User: I want to learn what makes a binder good against this target, the DUF4240 domain-containing protein from Maribacter. The sequences are below.
Target: MNKELFWTIIEDVKEKSNSDNEQLTINFNKRLSVLSIEELLHFQFIYELYEIAIISVPSNLIWTAQFLINEGSYTNTYNFTGWLIIQGKKVYLDALANADTLAQINTPKNNCEYTELRLLAAKLYKEKTGIKKKAFQKVESDFWNKPETEKEQAEIKSEIVLSDIKRDRNWKIPDLEDVLPNLFKKVKINV
Starting nanobody: EVQLVESGGGLVQPGGSLRLSCAASGSVFGYFLIAWYRQAPGKGRELVAGIDRLGFINYADSVKGRFTISRDNAKNTLYLQMNSLRPEDTAVYYCAFYPMGLGWDDDKEYWGQGTLVTVSS

Modelled complex:
């Protein structure tokens, strides 16, 4: 398990699932169920690293793009984050650097949400091992303290370029044409 | 259970420096954000600086270029180096820890007790 295999798994499942969330969930369950307990743990932590890069920068324009796609409302943080990750590596990296690049893919109004992958590897790990919370806390701590884990974190960070343009939560939809011009035009939002 | 202890606060002259530390003890595990917040008298808490697990750093505009956040994972310690201090930096400084919850609903954010920084002539 590494970040390359992580993205390969996501992109293979996405291709097999034809943009159907029910099929995505079925196919992720099948694909992750064949992983070893070590691979499941590693997959979960890679997912969390890519998730953190979206969540820990609330001023990133990616959240303005989510607001625009949802016709002027914010969704639950993990719903949109999960959806962005399952789009694949290129879409993920491009959108964090420039959220207007989401205009290049299908962005169904009020339906850019997918949370079912977020805890799936951890769930399967717990089911296969029978581990309890306190024992898992040590497994997690030991994993994060490995030198190879620190190297992988640095490699993942080196791939991610975050937008310099800060979100303003006071913006309304008409204000967004200047900051997200291509996405604004595509979503056909009434101003 | 996570316990956070801040230290390094005190009285300092304008233009001076302080280094804050936040030692985390107990079961310190996966987290997505560790941050310094401050609260001036009669004001709400504001983010000063945060560092995530990947090492992405976010600074408030008011401290950018003067403050440096860092961490030592081996010691479970978060640092805030504060240079070129100003009277408006006077506040109680809090360390906050935002753990990752892996399907256990009782994971929550943790806060230290705070350390007072006073910048005055």
């Amino acid at each position: 398990m590494n970040k390359e295999l992580f993205w390969t798994i996501i992109e293979d499942v996405k291709e097999k699932s034809n943009s159907d969330n029910e099929q995505l969930t079925i196919n992720f369950n099948k694909r992750l169920s064949v992983l070893s307990i070590e691979e499941l743990l590693h997959f979960q932590f890679i997912y969390e690293l890519y998730e953190i890069a979206i969540i820990s920068v609330p001023s990133n324009l990616i959240w303005t793009a989510q607001f625009l796609i949802n016709e002027g409302s914010y969704t639950n943080t993990y719903n949109f984050t999960g959806w962005l990750i399952i789009q694949g590596k290129k879409v993920y990296l491009d959108a964090l650097a420039n959220a207007d690049t989401l205009a290049q893919i299908n962005t169904p109004k009020n339906n850019c949400e997918y949370t079912e992958l977020r805890l799936l590897a951890a769930k399967l790990y717990k089911e296969k091992t029978g581990i309890k919370k306190k024992a898992f806390q040590k497994v997690e701590s030991d994993f994060w303290n490995k030198p190879e884990t620190e190297k992988e974190q640095a490699e993942i960070k080196s791939e991610i370029v975050l937008s310099d343009i800060k979100r303003d939560r006071n913006w309304k939809i008409p204000d967004l044409e200047d900051v997200l011009p291509n996405l604004f035009k595509k979503v056909k939002i009434n101003v | 259970e996570v316990q956070l202890v801040e230290s390094g606060g005190g009285l300092v002259q304008p233009g001076g420096s302080l280094r804050l530390s936040c030692a985390a003890s107990g079961s310190v595990f996966g987290y997505f954000l560790i941050a310094w917040y401050r609260q001036a008298p009669g004001k709400g808490r504001e983010l000063v600086a945060g560092i995530d697990r990947l090492g992405f750093i976010n600074y408030a505009d008011s401290v950018k270029g003067r403050f440096t956040i860092s961490r030592d994972n081996a010691k479970n310690t978060l640092y805030l180096q504060m240079n070129s201090l100003r009277p408006e930096d006077t506040a109680v400084y809090y360390c906050a820890f935002y753990p990752m919850g892996l399907g256990w609903d009782d994971d929550k954010e943790y806060w230290g007790q705070g350390t007072l920084v006073t910048v005055s002539s």
Where does the nanobody sit?

Reply: It sits mostly on target helices. CDR2 covers a greasy patch: L54 packs on the target's L49, A53, Q153 and I156, and F56 on K157, I160 and L162. Around that patch the surface is charged, with acids E48 and E140 and bases K126, K133 and K166. CDR3 reaches some of these, for example through a salt bridge from D106 to K133. Binder residues are numbered sequentially along the chain. Structures and outcomes alike are computed, not measured: each mutation's effect is inferred from how well a model rates the predicted interface. Whether any design really binds is unknown.

User: Round 1 is F to S at position 29. Is it harmful or helpful to the complex?

Reply: F29, in CDR1, packs on the target's S141. The mutation is predicted to be helpful, so S29 is carried forward. S29 still packs on S141, and the binder's R53 gains an H-bond to the target's Q153. A small polar side chain probably suits this polar spot better than a greasy ring, though the contacts explain the gain only partly.

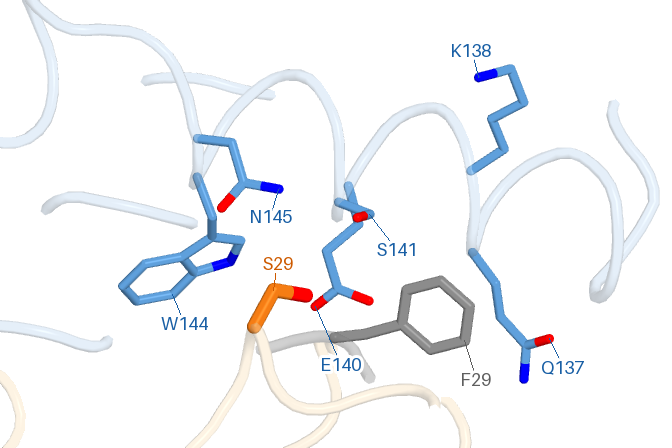
F29S in CDR1, near the target's E140, S141 and W144, with the old side chain gray, the new one orange and target residues blue. Only one of the repeated predictions is pictured each time, with dashes for its possible hydrogen bonds; the text counts only contacts that most of the models share.

User: Round 2 pairs L to I at position 54 with Y to H at position 59. True or false: this variant outperforms the best design so far?

Reply: L54 packs on the target's L49, A53, Q153, I156 and K157, while Y59 only grazes K166. False: it is predicted to underperform, and neither mutation is kept. I54 no longer packs on A53 or Q153, R53 loses its contacts with Q153, and H59 does no more than Y59 did. Isoleucine is as greasy as leucine but shaped differently, so it may fit the patch less well. The pair doesn't separate the two effects.

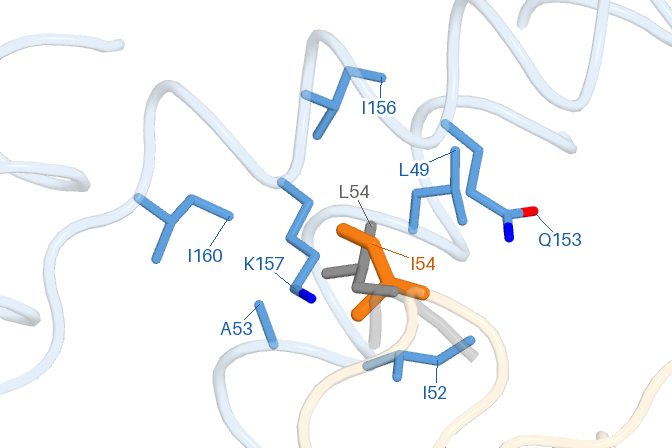
L54I in CDR2, near the target's L49, A53, Q153 and I156.

User: Round 3 is N to Y at position 58 plus G to D at position 103. Is binding lost?

Reply: N58 lies at the edge, lightly touching the target's P58 and K166; G103 lightly touches E48 and L119. No, predicted binding is about level, and the best design so far stands. Y58 now packs on the target's V57, and D103 comes near K133. Against that, R53 loses its contacts with Q153 and L102 its packing on E48. Gains and losses may roughly cancel.

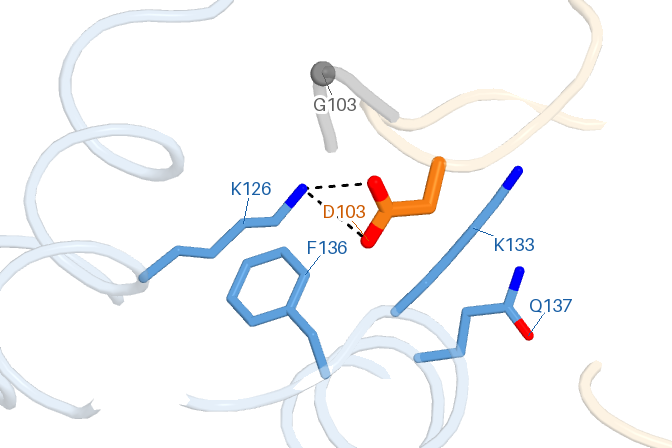
G103D in CDR3, near the target's K126, K133, F136 and Q137, with the old binder laid onto the new pose.

User: Round 4 is F to K at position 56 and M to N at position 100. What is the consequence for binding?

Reply: F56 packs on the target's K157, I160 and L162, and M100 on E48 and I52. Predicted binding is greatly reduced, and both mutations are dropped. The model finds no reliable pose, so there are no new contacts to read. Lysine puts a positive charge among greasy residues and beside the target's own K157, a likely problem, but M100N may contribute too.

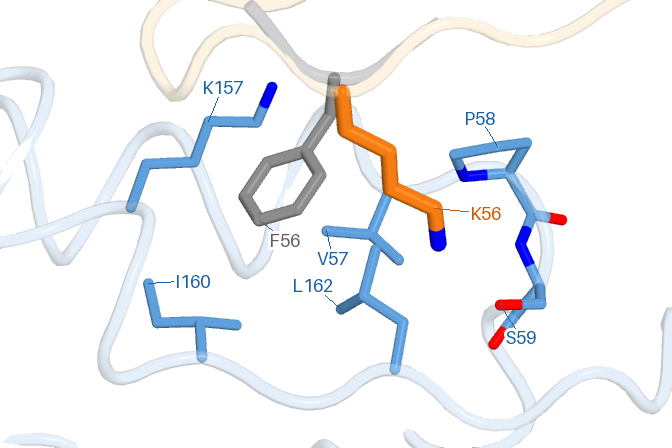
F56K in CDR2, near the target's V57, K157, I160 and L162, with the variant laid onto the earlier design's pose.

User: Round 5 changes four residues: S to I at 29, L to Y at 54, N to I at 58 and L to K at 102. Would ordering it give me a better binder than I have now?

Reply: S29 packs on the target's S141, L54 fills the greasy patch, N58 has only light contacts, and L102 packs on Q44, E48, F136 and E140. No, it is predicted to be a much worse binder, and all four are dropped. No dependable pose emerges. Tyrosine's bulk and hydroxyl may suit the L54 pocket poorly, but nothing here isolates one culprit.

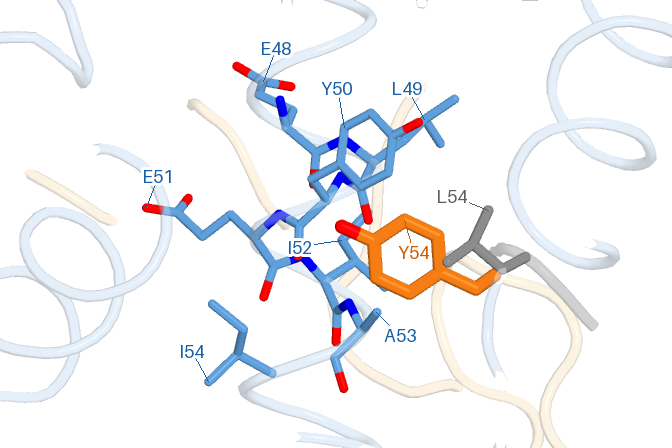
L54Y in CDR2, near the target's L49, E51, I52 and A53, with the variant laid onto the earlier design's pose.

User: Round 6 is S to G at position 29 with R to L at position 53. Could it boost binding?

Reply: S29 packs on the target's S141. R53 packs on I52, W144 and Q153, with side-chain H-bonds to Q153 and to the backbone of W144. No, the pair likely reduces binding, by prediction, and isn't kept. G29 makes only light contacts, and L53 packs on L49 and W144 without either H-bond. Losing that polar bonding is a plausible cause, though the mutations came together.

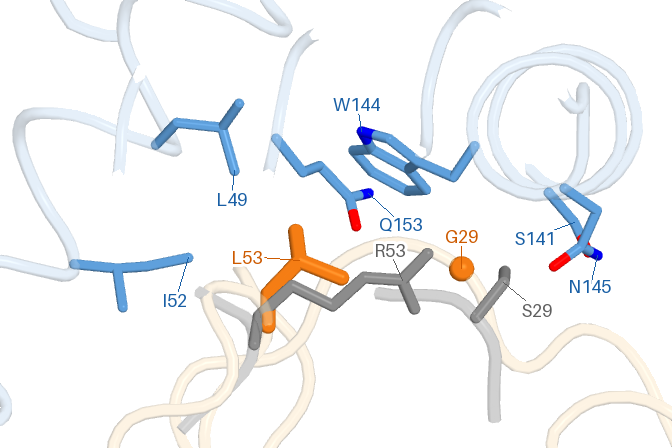
S29G and R53L, near the target's L49, S141, W144 and Q153.

User: Round 7 is R to W at position 53 and L to H at position 102. Harmful or helpful?

Reply: R53 has the same packing and H-bonds as before, and L102 packs on the target's Q44, E48, F136 and E140. Very harmful, the model predicts, so the best design so far is unchanged. The predicted complex is too uncertain to give contacts. Tryptophan is bulky and lacks arginine's charge, while histidine is more polar than leucine; either could hurt.

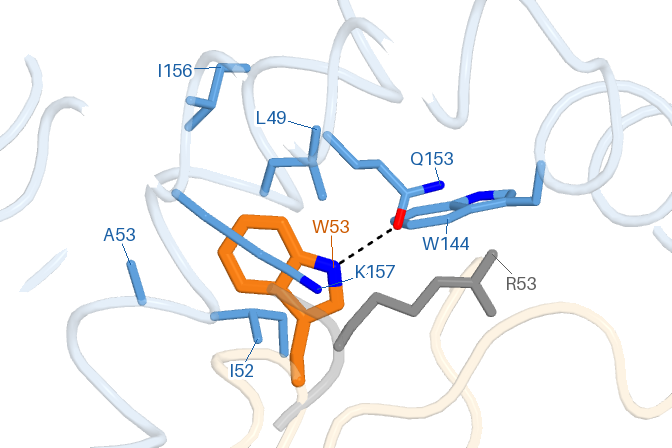
R53W in CDR2, near the target's I52, W144, Q153 and K157.

User: Round 8 is a single mutation, L to T at position 54. True or false: it outperforms the best design so far?

Reply: L54 packs on the target's L49, A53, Q153, I156 and K157. False: it is predicted to underperform by a wide margin, and L54 stays. The model no longer places the binder with confidence. Threonine is smaller and more polar, so it probably fills the greasy patch poorly. Here the effect belongs to position 54 alone.

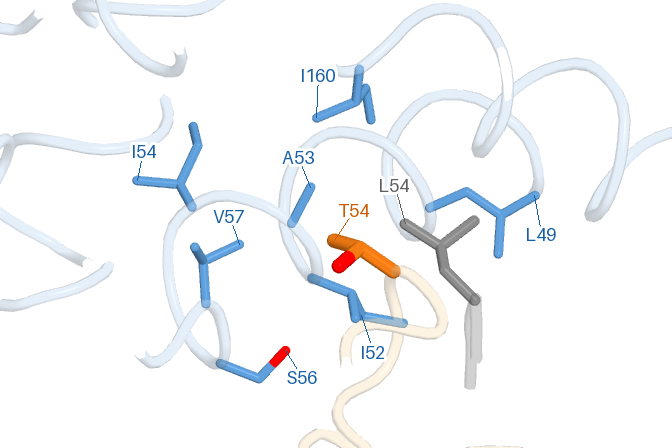
L54T in CDR2, near the target's L49, I52, A53 and I160, with the variant laid onto the earlier design's pose.

User: Round 9 is F to I at position 32 and R to S at position 53. Is binding lost?

Reply: F32 packs on the target's I52 and I55; R53 packs on I52, W144 and Q153 and makes its two H-bonds. No, it's gained, by prediction, and I32 and S53 are both carried forward. I32 packs on I55 and S56, while S53 keeps only W144. Elsewhere, V28 gains backbone H-bonds to the target's S141 and N145, and S29 packs on E140. Those new bonds may outweigh the lost ones, but the pair doesn't show which mutation helps.

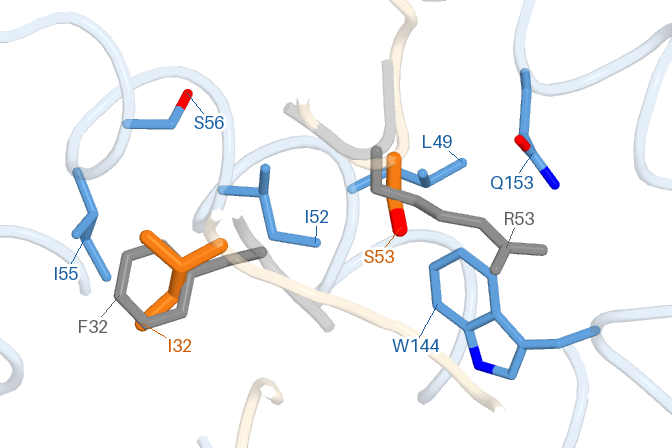
F32I and R53S, near the target's I52, I55, W144 and Q153.

User: Round 10 is S to W at position 29. What does it do to binding?

Reply: S29 packs on the target's E140 and W144. Predicted binding is essentially unaltered, so S29 stays. W29 packs on E140, S141 and W144 and H-bonds to E140, and S27 gains an H-bond to S141. V28, however, loses both backbone H-bonds. The larger aromatic contact seems to be offset by those losses.

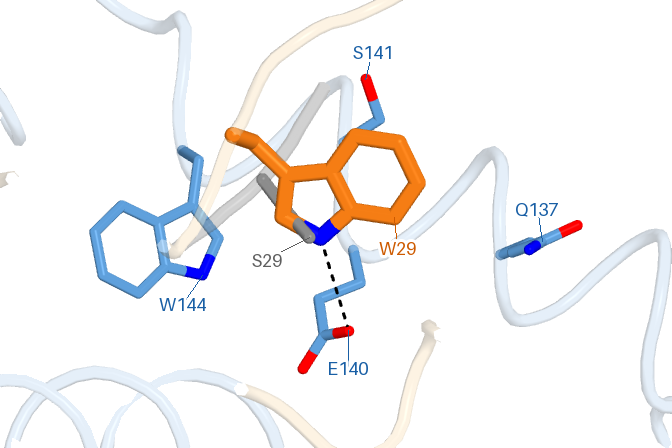
S29W in CDR1, near the target's Q137, E140, S141 and W144.

User: Round 11 is S to N at position 53 with L to I at position 54. Would ordering it give me a better binder?

Reply: S53 packs on the target's W144, and L54 on L49, A53, I156 and K157. No, a much worse one is predicted, and neither mutation is kept. There is no trustworthy pose to inspect. Isoleucine's different shape may again be a poor fit, but S53N could share the blame.

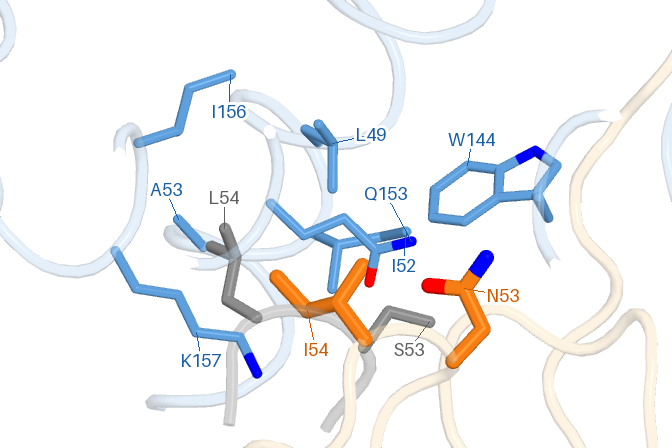
S53N and L54I in CDR2, near the target's L49, A53, W144 and I156.

User: Round 12 combines L to F at 54, G to A at 101, L to S at 102 and D to W at 106. Could that boost binding?

Reply: L54 fills the greasy patch, G101 makes a backbone H-bond to the target's R118, L102 packs on Q44, E48, L119 and E140, and D106 lightly touches R118. No, it likely reduces binding sharply, by prediction, and all four are dropped. The modelled interface falls apart, leaving no contacts to compare. Serine gives up leucine's greasy bulk at 102, one possible cause among four.

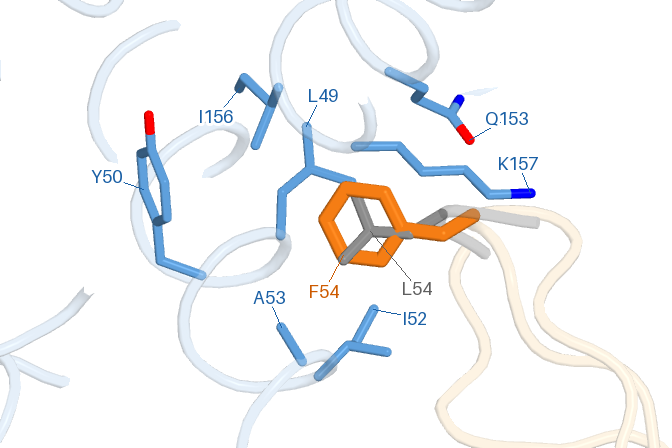
L54F in CDR2, near the target's L49, A53, Q153 and I156.

User: Round 13 is G to L at position 30. Harmful or helpful?

Reply: G30 lightly touches the target's E48, I52 and W144. Harmful, according to the prediction, so G30 stays. L30 packs on F45, E48 and W144, but V28 loses its backbone H-bond to N145, S29 its packing on W144, and I32 its packing on I55. A greasy side chain also can't pair with the acid at E48, so the added packing may not repay the losses.

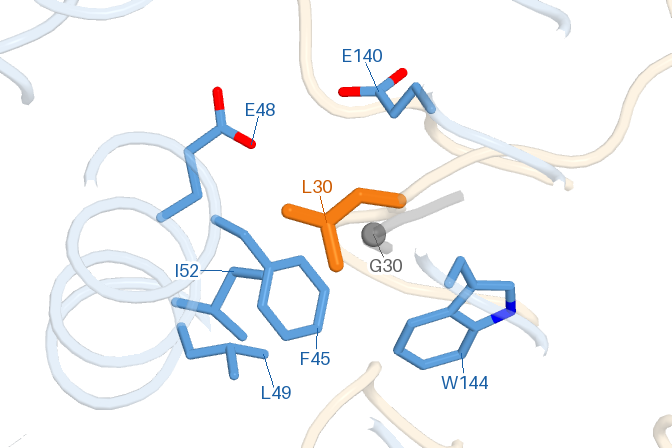
G30L in CDR1, near the target's F45, E48, I52 and W144.

User: Round 14 has G to R at 30, D to N at 52, S to R at 53 and D to E at 106. True or false: it outperforms the best design so far?

Reply: G30 has light contacts, D52 packs on the target's I52 and S56 and H-bonds to S56, S53 packs on W144, and D106 barely reaches R118. True: it is predicted to outperform it, and all four are carried forward. R30 forms salt bridges with E48 and E140. N52 H-bonds to S56's side chain and backbone, and R53 packs on I52 and W144 and H-bonds to W144's backbone. E106 has no steady contact. Positive charge facing two acids is a likely contributor, though no single mutation is isolated.

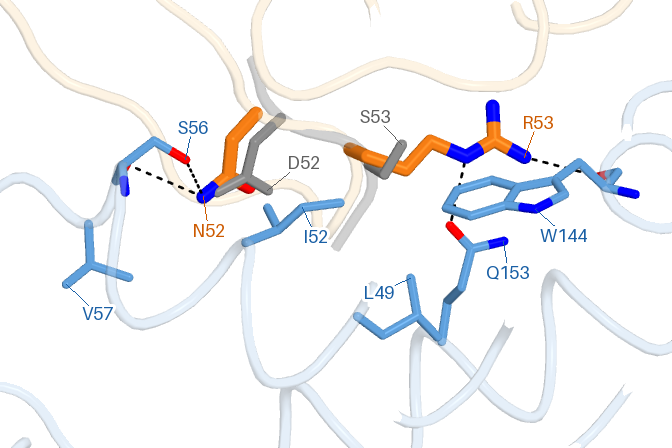
D52N and S53R in CDR2, near the target's I52, S56, W144 and Q153.

User: Round 15 is N to Q at position 52 and G to Y at position 55. Is binding lost?

Reply: N52 packs on the target's I52 and H-bonds to S56, while G55 makes a backbone H-bond to K157. Yes, predicted binding declines heavily, and both are dropped. The model offers no pose worth reading. Glutamine is longer than asparagine and tyrosine far bulkier than glycine, so crowding is plausible, from either or both.

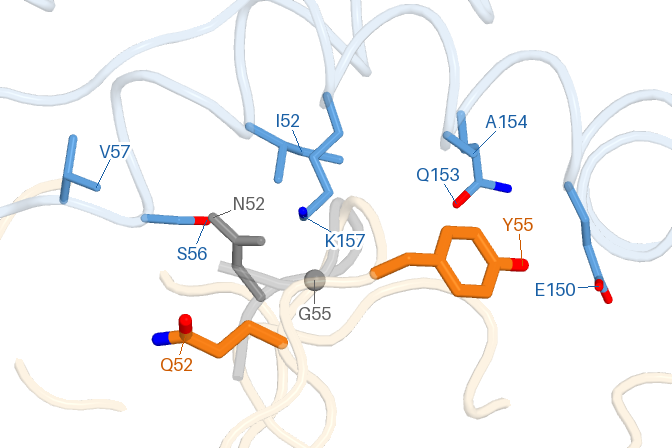
N52Q and G55Y in CDR2, near the target's I52, S56, Q153 and K157.

User: Round 16 is L to F at position 54 with F to I at position 56. What is the consequence?

Reply: L54 packs on the target's L49, A53 and Q153, and F56 on V57, K157, I160 and L162. Strongly reduced binding is predicted, and neither is kept. F54 actually packs on more residues, adding I52, I156 and K157, but I56 only brushes K157 and L162. G55 also loses its backbone H-bond to K157, though F54 makes one. Losing F56's broad aromatic contact may matter most; the contacts don't fully explain so large a drop.

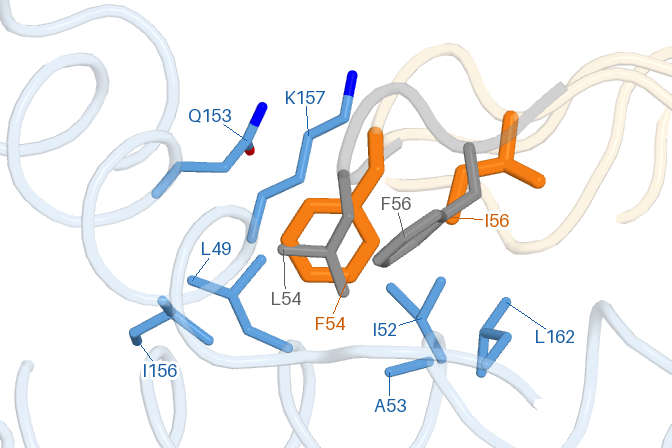
L54F and F56I in CDR2, near the target's L49, A53, K157 and L162.

User: Round 17 is N to I at 52, Y to A at 59, G to E at 103 and D to R at 105. Would ordering it give me a better binder?

Reply: N52 H-bonds to the target's S56, Y59 and G103 have light contacts, and D105 forms a salt bridge with K133 and an H-bond to Q137. No, a far worse binder is predicted, and all four are dropped. No credible pose results. Isoleucine can't replace asparagine's side-chain H-bonds, and R105 would set like charge against K133; either could contribute.

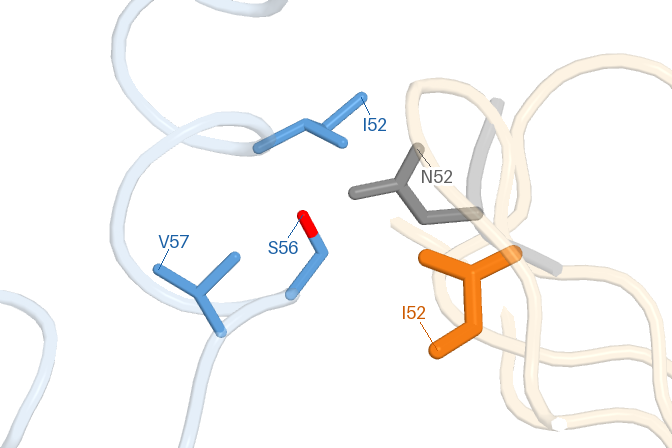
N52I in CDR2, near the target's I52, S56 and V57.

User: Which design comes out on top, then?

Reply: The round 14 design, predicted to be far better than the start. It carries S29, R30, I32, N52 and E106, with R53 as in the starting sequence.
Final design: EVQLVESGGGLVQPGGSLRLSCAASGSVSRYILIAWYRQAPGKGRELVAGINRLGFINYADSVKGRFTISRDNAKNTLYLQMNSLRPEDTAVYYCAFYPMGLGWDEDKEYWGQGTLVTVSS

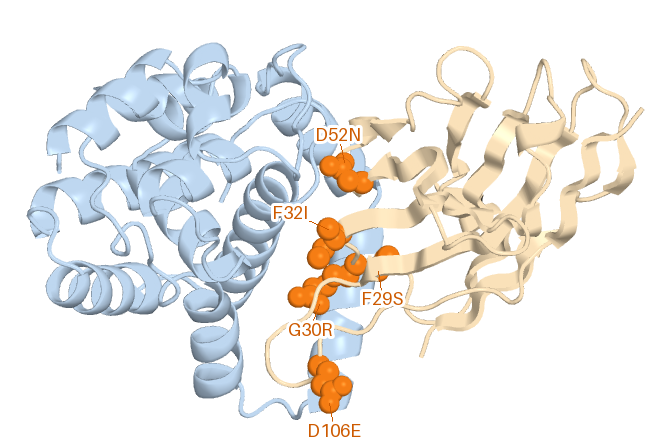
The whole final complex, target pale blue and binder pale orange, with the side chains that differ from the start as orange spheres.

User: What does this target want from a binder?

Reply: The predictions favor a greasy CDR2 core with matched polar and charged contacts around it. Keep leucine at 54: threonine alone fails badly, and every variant with isoleucine, tyrosine or phenylalanine there also does worse, though always alongside other mutations. Keep the aromatic F56, since lysine and isoleucine both appear in failed combinations.

Around that core, N52 suits S56, and R30 suits the acids E48 and E140, whereas leucine at 30 does worse on its own. Position 53 depends on context: arginine and serine both appear in improved designs, while leucine, tryptophan and asparagine appear only in losing pairs. At 29, serine improves on phenylalanine, and tryptophan merely ties with serine.

In CDR3, the model favors keeping a greasy L102 and an acidic D105 facing K133, but those lessons rest on combined mutations. Avoid positive charge near the target's lysines, polar replacements in the greasy patch, and bulk at G55, with the last also untested on its own.